# Reading the interface between a minibinder and a phage protein

A phenylalanine projects from a helix in the middle of the target sequence, and the starting binder gathers aromatic and aliphatic side chains around its ring. It belongs to a largely hydrophobic site with charged residues along the edges. The target is a phage protein from bacteria, and the binder is an 84-residue minibinder that meets it with helices 1 and 4.

Target sequence: MNFDDQLHRYFGVRDVDALTPDALAAGIEHMRVDFGLETDGRRRFALWSLMFLLGDAPDLDEAFADPADRDAARDFMEMMERAEGDGD

Starting binder sequence: SKKKQLKMIIVFFAFVFRFYNPNMDEKDKKIMKQLDELEKQVDDLTDDEIVKKMDSIVDQVDGSDELVQILILGYKVLVYLVLN

Structure prediction before any mutation:
């Protein structure tokens, strides 16, 4: 399976150029479902971080039971905040 | 701005890629080095140059791992949204 298959799986399109707001919203919901079913911590983190950047991620307490994963997610959020702001 | 958003995407990719590869092989280490260098260069490059460099780096990543496929998907979708 490659990234084109993942694109179709989540967003129902064969090319990113075909993405619509509705396709994005549906894809985020599919990611949320897969996140809830996923047991691999690394896959969970990848899905969560992508949902976070798309603007609709579960809260840290809901998303991650393992404190190390919550700390990693918090570090990620801080890095995104620094990158979004004008760092000195 | 598009440059800030592209920088956020690079940071995202680099963070998750490192998270997946605690024991990177030599190929992965070269990829991480290129990501680190690009992150430092972002302010000096045009948006098009940033995307071209990042695309070249992403093409080097072994996409056979399903975890990496999610990361590549994220990159491609996020860049599309920034540019459109």
């Amino acid at each position: 399976m490659n990234f084109d298959d993942q694109l179709h799986r989540y967003f129902g399109v064969r090319d990113v150029d075909a993405l619509t707001p509705d396709a994005l919203a549906a894809g985020i919901e599919h990611m949320r479902v897969d996140f809830g079913l996923e047991t691999d911590g690394r896959r969970r983190f990848a899905l969560w971080s992508l949902m976070f950047l798309l603007g609709d991620a579960p809260d840290l307490d809901e998303a991650f039971a393992d404190p190390a994963d919550r700390d990693a997610a918090r570090d990620f959020m801080e890095m995104m905040e620094r990158a979004e702001g004008d760092g000195d | 701005s598009k440059k800030k958003q592209l920088k956020m995407i690079i940071v995202f990719f680099a963070f998750v890629f490192r998270f997946y590869n605690p024991n990177m092989d030599e190929k992965d280490k070269k990829i991480m080095k290129q990501l680190d260098e690009l992150e430092k260069q972002v302010d000096d490059l045009t948006d098009d140059e940033i995307v071209k460099k990042m695309d070249s780096i992403v093409d080097q990543v072994d996409g056979s791992d399903e975890l990496v496929q999610i990361l590549i998907l994220g990159y491609k979708v996020l860049v599309y949204l920034v540019l459109n």

All structures and binding effects described here are computed, and none is measured. Each trial modifies the running best, initially the starting binder, and edited positions always belong to the binder.

## Trial 1: positions 66 and 73

The edits are E to Y at position 66 and L to F at position 73, both in helix 4. E66 forms a salt bridge with target R43, and L73 rests against target Q6, L7, Y10 and F11. The pair is predicted to be neutral, so the running best stays. Y66 touches R43 without the salt bridge, while F73 also reaches target F3 and L50. Extra packing may offset the lost charge pair, or neither may matter much.

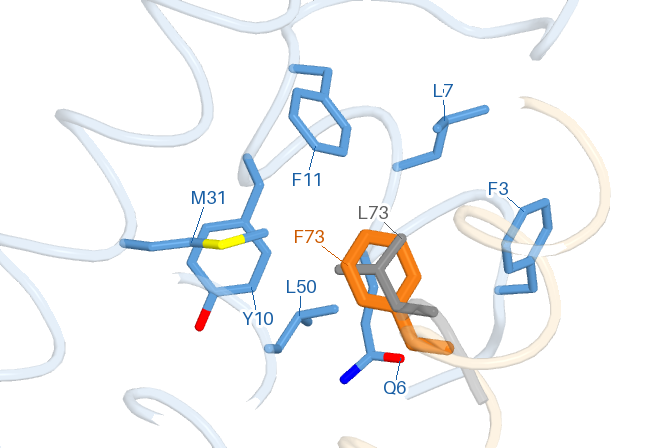
L to F at position 73, with the old side chain gray, the new one orange, and target residues including F3, L7, F11 and L50 blue. Only one of the repeated predictions is pictured each time, with dashes for its possible hydrogen bonds; some don't hold up in repeat predictions, and the text doesn't count them.

## Trial 2: positions 8 and 74

M to Y at position 8, in helix 1, accompanies G to W at position 74, in helix 4. M8 lies against target M80, A83 and E84, while G74 only grazes target L50. Predicted binding is much weaker. Y8 adds target L53, and W74 reaches target F11, G27, I28, M31, L50 and L54, but binder I70 loses target A46 and L47. The bulky indole may lift helix 4 out of its seat.

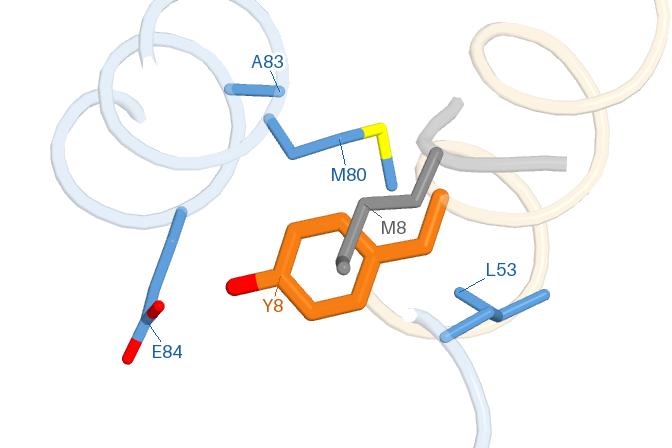
M to Y at position 8, beside target L53, M80, A83 and E84.

## Trial 3: positions 4 and 12

Helix 1 receives K to T at position 4 and F to I at position 12. K4 brushes target A83, E84 and D86, whereas F12 sits among target S49, L53 and F76. The calculation strongly disfavors this variant. It yields no reliable bound arrangement, so new contacts cannot be read. One possibility is that branched isoleucine cannot replace the broad face of the ring.

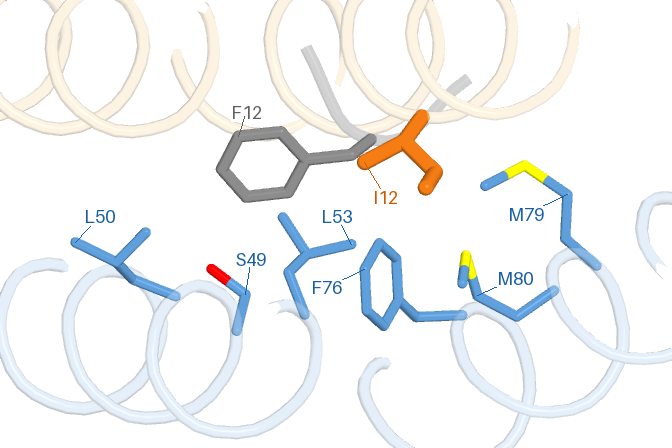
F to I at position 12, with target residues including S49, L53 and F76.

## Trial 4: positions 20 and 74

Here the edits are Y to E at position 20, in helix 1, and G to M at position 74. Y20 touches target R42 and A46 and hydrogen-bonds to the R42 backbone, and G74 skims target L50. The change is expected to reduce affinity. E20 keeps only a backbone hydrogen bond to R42. M74 covers target A46, L47 and L50, and binder I70 again loses A46 and L47, suggesting that a large residue at 74 crowds its neighbor.

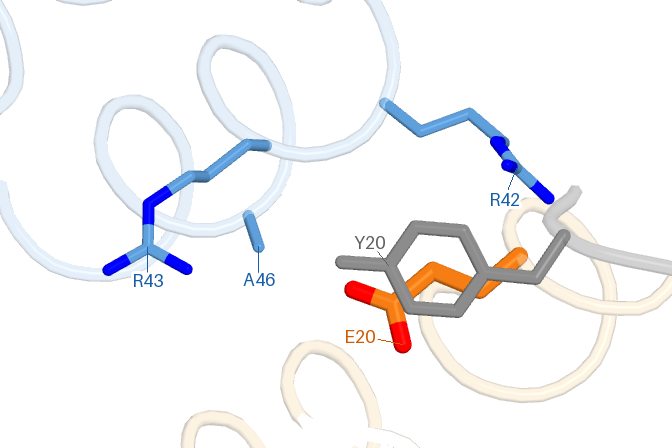
Y to E at position 20, near target R42, R43 and A46.

## Trial 5: positions 11 and 12

V to L at position 11 comes with F to Y at position 12. In helix 1, V11 contacts target M79 and M80, and F12 contacts target S49, L53 and F76. Predicted binding is stronger, and both edits enter the running best. L11 touches only M79, and Y12 keeps the old ring's partners. Elsewhere, binder K4 gains target E84 and binder F19 gains target A72, while binder L78 loses target L54. Helix 1 may settle better, though neither edit can be credited alone.

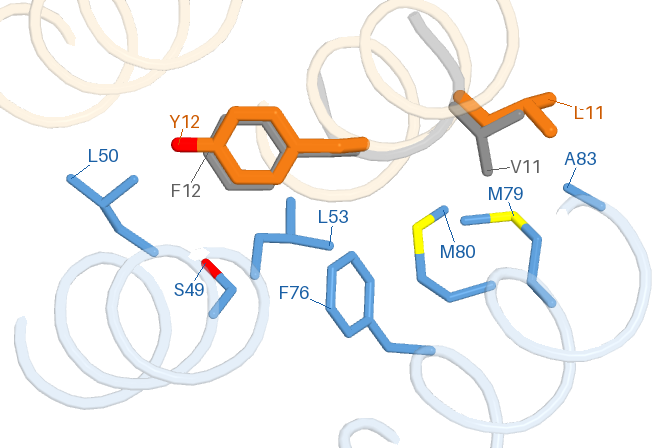
F to Y at position 12 and V to L at position 11, facing target S49, L53, F76, M79 and M80.

## Trial 6: positions 67 and 78

Helix 4 takes L to A at position 67 and L to K at position 78. L67 leans on target R42 and R43, and L78 on target L50 and L53. The pair is predicted to stabilize the complex and is carried forward. A67 still touches both arginines, while K78 gives up L50 but touches L53 and hydrogen-bonds to its backbone. Less bulk beside the arginines, or the new polar contact, could account for the gain.

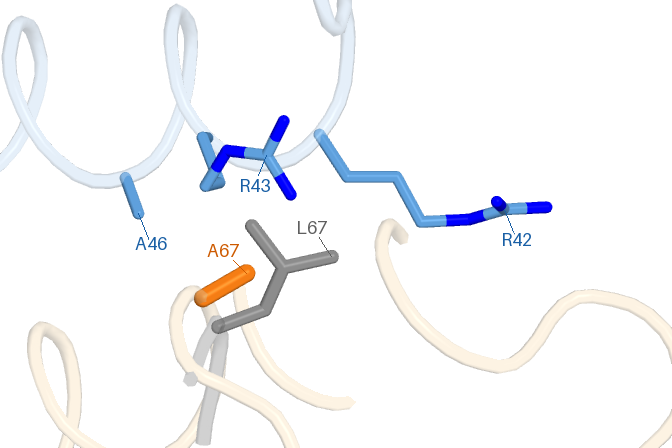
L to A at position 67, next to target R42, R43 and A46.

## Trial 7: positions 7 and 66

The edits are K to E at position 7, in helix 1, and E to I at position 66. K7 has no lasting partner on the target, while E66 now touches target R43 and forms a salt bridge with target R9. Affinity is expected to stay about the same, and the running best is unchanged. E7 remains unengaged, and I66 keeps only R43. As in trial 1, the salt bridge appears dispensable, perhaps because water competes for the charges.

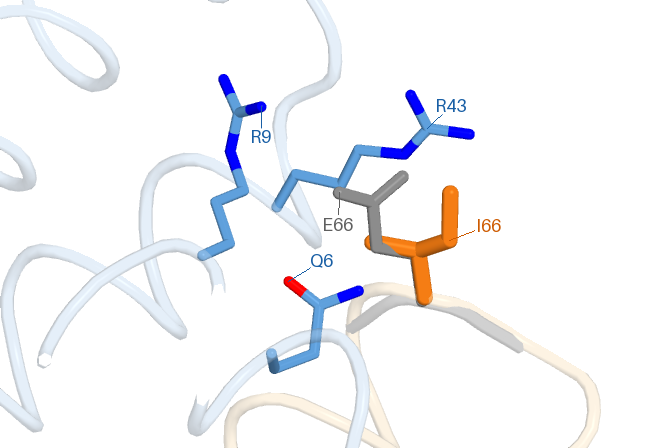
E to I at position 66, with target Q6, R9 and R43.

## Trial 8: positions 78 and 80

K to A at position 78 and Y to A at position 80 shorten two side chains of helix 4. K78 touches target L53 and bonds to its backbone. Y80 covers target V16, D17 and L19 and bonds to the D17 backbone. The result is predicted to be neutral and is not kept. A78 retains L53 and A80 retains V16, without either hydrogen bond. Those bonds probably add little, which hints that A67 matters in trial 6.

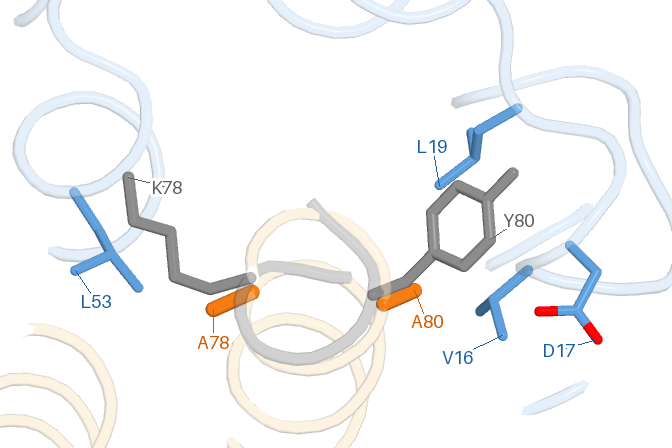
Y to A at position 80 and K to A at position 78, near target V16, D17, L19 and L53.

## Trial 9: positions 78 and 80

Next come K to M at position 78 and Y to V at position 80, replacing the lysine on target L53 and the tyrosine on target V16, D17 and L19. The calculation shows no clear preference, so the running best holds. M78 touches target L50 and L53, V80 touches V16, and binder L73 loses L50. Both positions seem to accept varied chemistry.

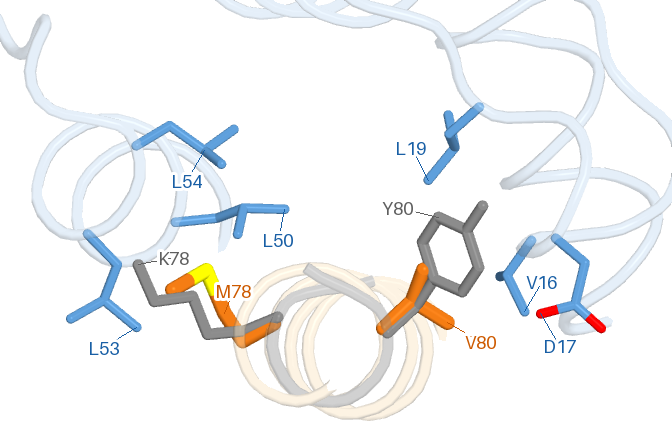
Y to V at position 80 and K to M at position 78, with target residues including V16, L50 and L53.

## Trial 10: positions 12 and 72

Y to L at position 12 is paired with I to H at position 72, in helix 4. Y12 contacts target S49, L53, F76 and M80, and I72 contacts target F3. The pair is predicted to be strongly deleterious. L12 loses S49 and M80, while H72 stays on F3. Leucine may underfill the space left by the ring, although a polar histidine against phenylalanine could also be costly.

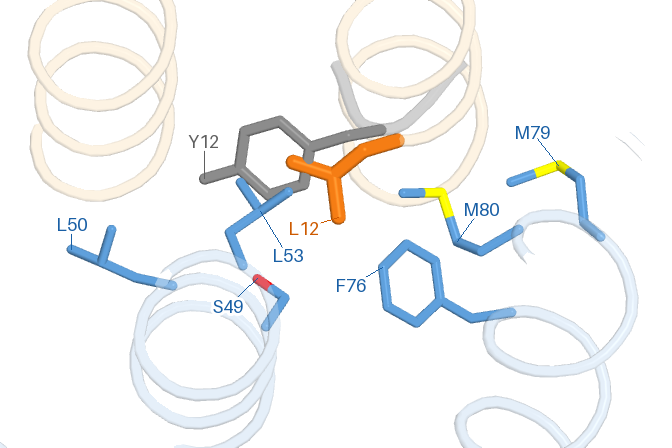
Y to L at position 12, among target S49, L53, F76 and M80.

## Trial 11: positions 15 and 78

This trial makes F to W at position 15 and K to W at position 78. F15, in helix 1, nestles among target F45, D75, F76 and M79, and K78 meets target L53. These edits are expected to reduce affinity greatly. W15 trades D75 for target A72, W78 adds target M80 but lacks the backbone bond, and binder V16 loses F45. Either indole may be too large for close packing of the helices.

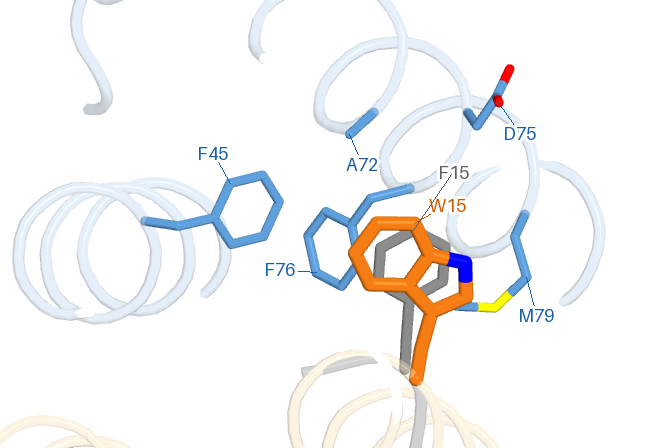
F to W at position 15, against target F45, A72, D75, F76 and M79.

## Trial 12: positions 12 and 19

The edits are Y to Q at position 12 and F to W at position 19, both in helix 1. Y12 touches target S49, L53, F76 and M80, and F19 touches target F45 and A72. Predicted binding is far weaker. Q12 loses S49, while W19 keeps both partners and adds target D69. A polar amide among hydrophobic residues is a plausible cause, but the larger ring may contribute.

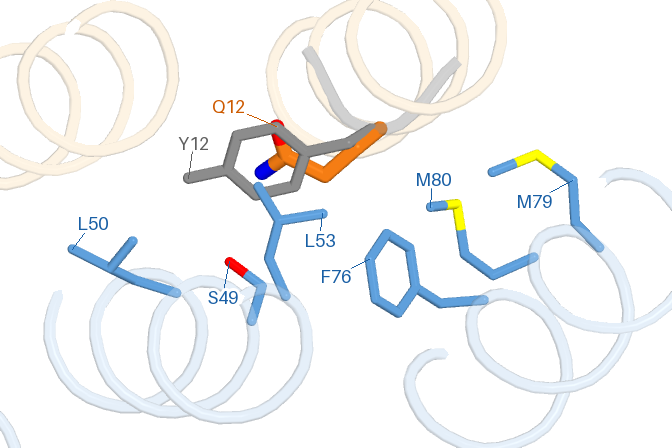
Y to Q at position 12, facing target S49, L53, F76 and M80.

## Trial 13: positions 12 and 20

Y to N at position 12 joins Y to F at position 20. Y12 rests on target S49, L53, F76 and M80, and Y20 meets target R42 through packing and a backbone hydrogen bond. The variant is disfavored by the calculation. N12 loses S49, and F20 touches target R42 and A46 without the bond. Losing the ring at 12 is a likely cost, though the contacts do not explain why it is milder than in trial 12.

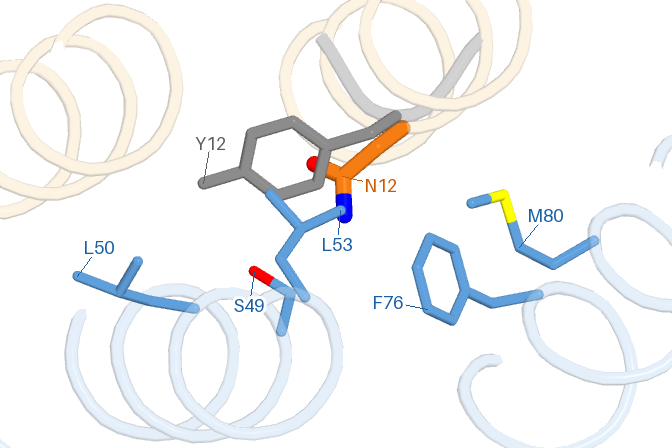
Y to N at position 12, with target S49, L50, L53, F76 and M80.

## Trial 14: positions 19 and 78

F to Y at position 19 is combined with K to G at position 78. F19 lies on target F45 and A72, and K78 on target L53. Predicted binding is essentially unchanged, and neither edit is kept. Y19 retains only A72, G78 makes no persistent contact, and binder V77 loses target F11. The side chain at 78 again looks unnecessary.

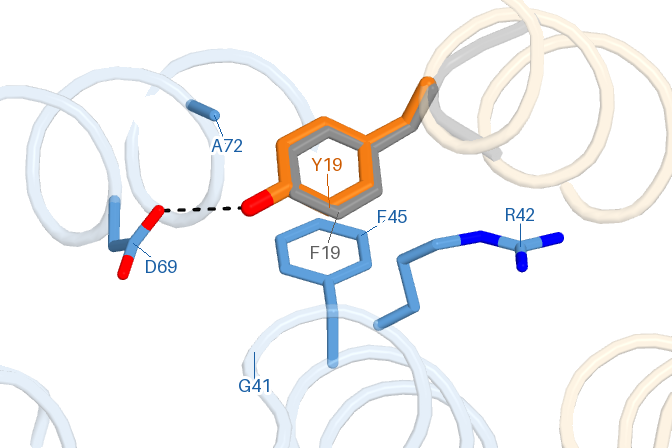
F to Y at position 19, near target residues including F45, D69 and A72.

## Trial 15: positions 69 and 73

Helix 4 receives Q to N at position 69 and L to Y at position 73. Q69 hydrogen-bonds to target Q6 and the backbone of target M1 and N2. L73 sits among target F3, Q6, L7, F11 and L50. The pair is predicted to destabilize the complex severely. N69 keeps only the M1 bond. Y73 retains the leucine's partners, but binder I72 loses F3 and binder V77 loses target F11 and L19. The shorter amide may lack reach, while the tyrosine may push its neighbors away.

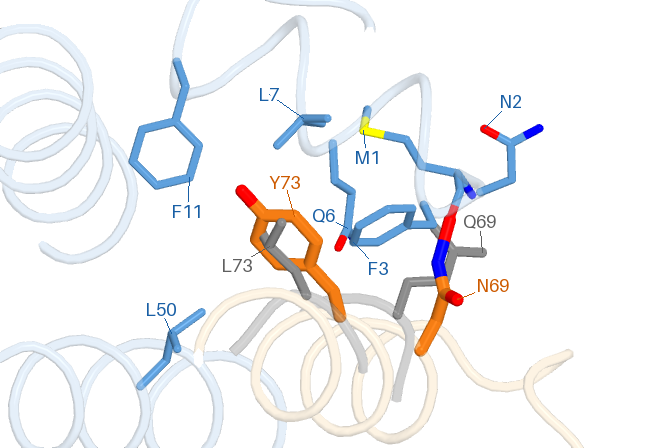
L to Y at position 73 and Q to N at position 69, beside target M1, N2, F3, Q6 and F11.

## Trial 16: positions 4 and 77

The edits are K to R at position 4 and V to Y at position 77, in helix 4. K4 bonds to the backbone of target E84 and forms a salt bridge with target D88, and V77 touches target F11 and L19. A large loss of affinity is expected. R4 merely rests on E84. Y77 exchanges F11 for target L54, binder L73 also loses F11, and binder K78 and Y80 lose their hydrogen bonds. These scattered losses suggest that the ring displaces helix 4, although R4 may share the cost.

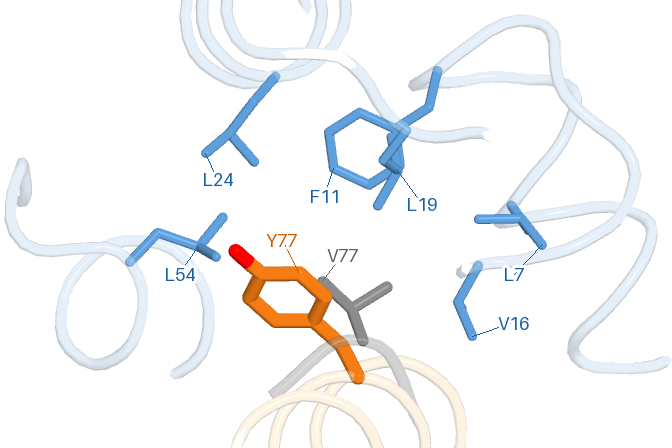
V to Y at position 77, with target residues including F11, L19 and L54.

## Trial 17: positions 12 and 15

Y to K at position 12 comes with F to Y at position 15. Y12 contacts target S49, L53, F76 and M80, and F15 contacts target F45, D75, F76 and M79. The calculation heavily disfavors the pair. K12 loses S49 and F76, Y15 loses F45 and D75, and binder M8 slips off M80. Adding a charge and a hydroxyl to this mostly nonpolar patch probably carries a desolvation penalty.

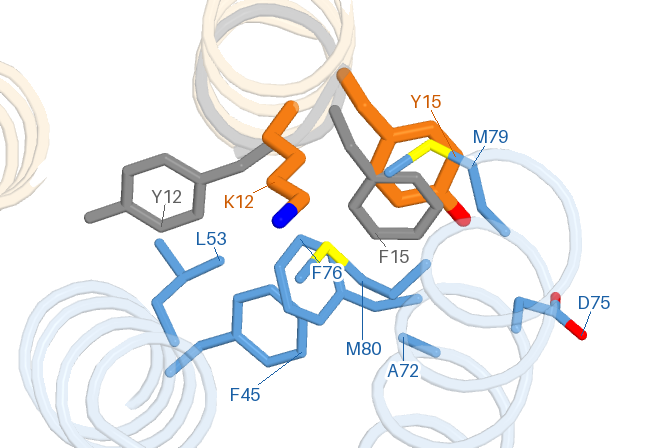
Y to K at position 12 and F to Y at position 15, facing target F45, L53, F76, M79 and M80.

## Trial 18: positions 12 and 73

Here Y to W at position 12 accompanies L to I at position 73. Y12 lies against target S49, L53, F76 and M80, and L73 against target F3, Q6, L7, F11 and L50. The combination is predicted to be deleterious. W12 adds L50 and a hydrogen bond to S49, whereas I73 gains target Y10 but loses F11 and L50. Poorer packing at 73 may be responsible, or tryptophan may be oversized despite its added contacts.

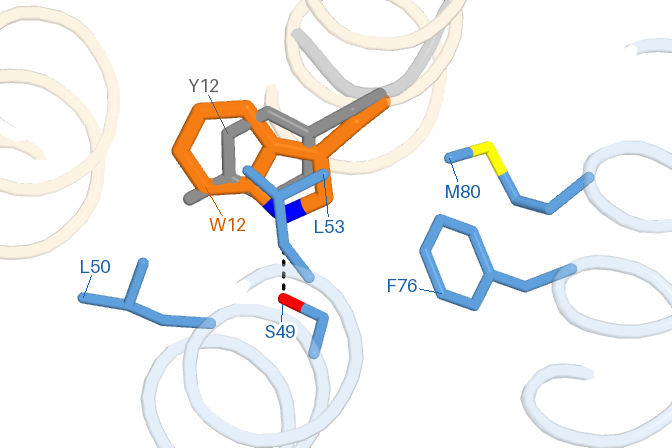
Y to W at position 12, among target S49, L50, L53, F76 and M80.

## Trial 19: positions 20 and 80

The edits are Y to L at position 20 and Y to N at position 80. Y20 meets target R42, and Y80 covers target V16, D17 and L19. The pair is expected to enhance affinity and joins the running best. L20 preserves the packing and backbone hydrogen bond with R42, and N80 touches V16 and hydrogen-bonds to D17. Binder F15 gains target A72, while binder K78 loses its bond to target L53. Smaller side chains may fit these edges more easily, but their separate effects are unknown.

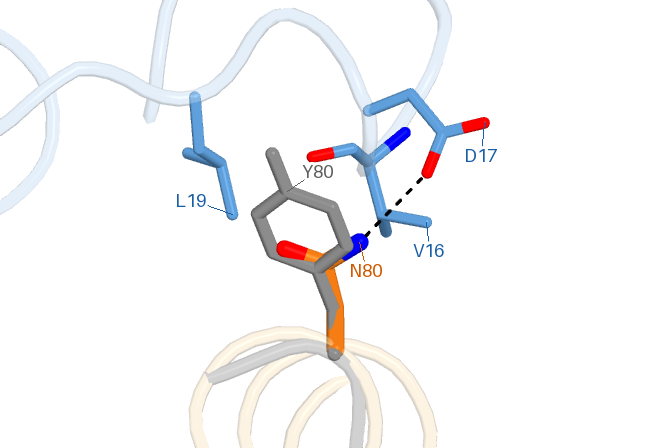
Y to N at position 80, next to target V16, D17 and L19.

## The overall best design

The variant from trial 19 ranks highest, with predicted binding far stronger than that of the starting binder and a confidently modelled interface. It carries L11 and Y12 from trial 5, A67 and K78 from trial 6, and L20 and N80 from trial 19.

Final binder sequence: SKKKQLKMIILYFAFVFRFLNPNMDEKDKKIMKQLDELEKQVDDLTDDEIVKKMDSIVDQVDGSDEAVQILILGYKVKVNLVLN

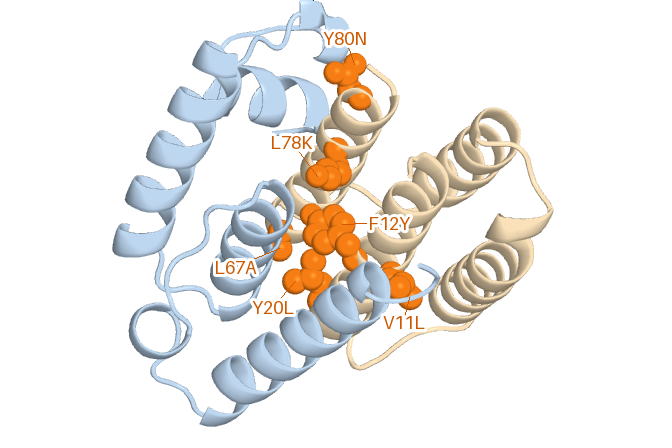
The whole final complex, with the target pale blue, the binder pale orange and the side chains that differ from the start as orange spheres.

## What this target wants from a binder

Because all edits come in pairs, preferences at single positions are inferences. On binder helix 1, the predictions favor tyrosine at 12 and phenylalanine at 15, whose rings together cover target F45, L53, F76, M79 and M80. Hydrophobic residues at 8, 11, 16 and 19 surround them, and leucine suffices at 20.

On binder helix 4, they favor glutamine at 69 to reach the target's N-terminus, and moderate hydrophobic residues at 70, 73 and 77 for target F3, L7, F11, L19, A46, L47 and L50. Leucine suits 73, and phenylalanine appears tolerable there. Small residues are favored at 67 and 74, and asparagine serves at 80. Positions 66, 78 and 80 accept several kinds of side chain, so their polar contacts seem optional.

The predictions argue against variants with a nonaromatic residue at 12, a larger or more polar ring at 15, a shorter amide at 69, tyrosine at 73 or 77, or bulk at 74. Overall, they favor side chains that let both helices sit closely on the target over larger ones that gain contacts at their neighbors' expense.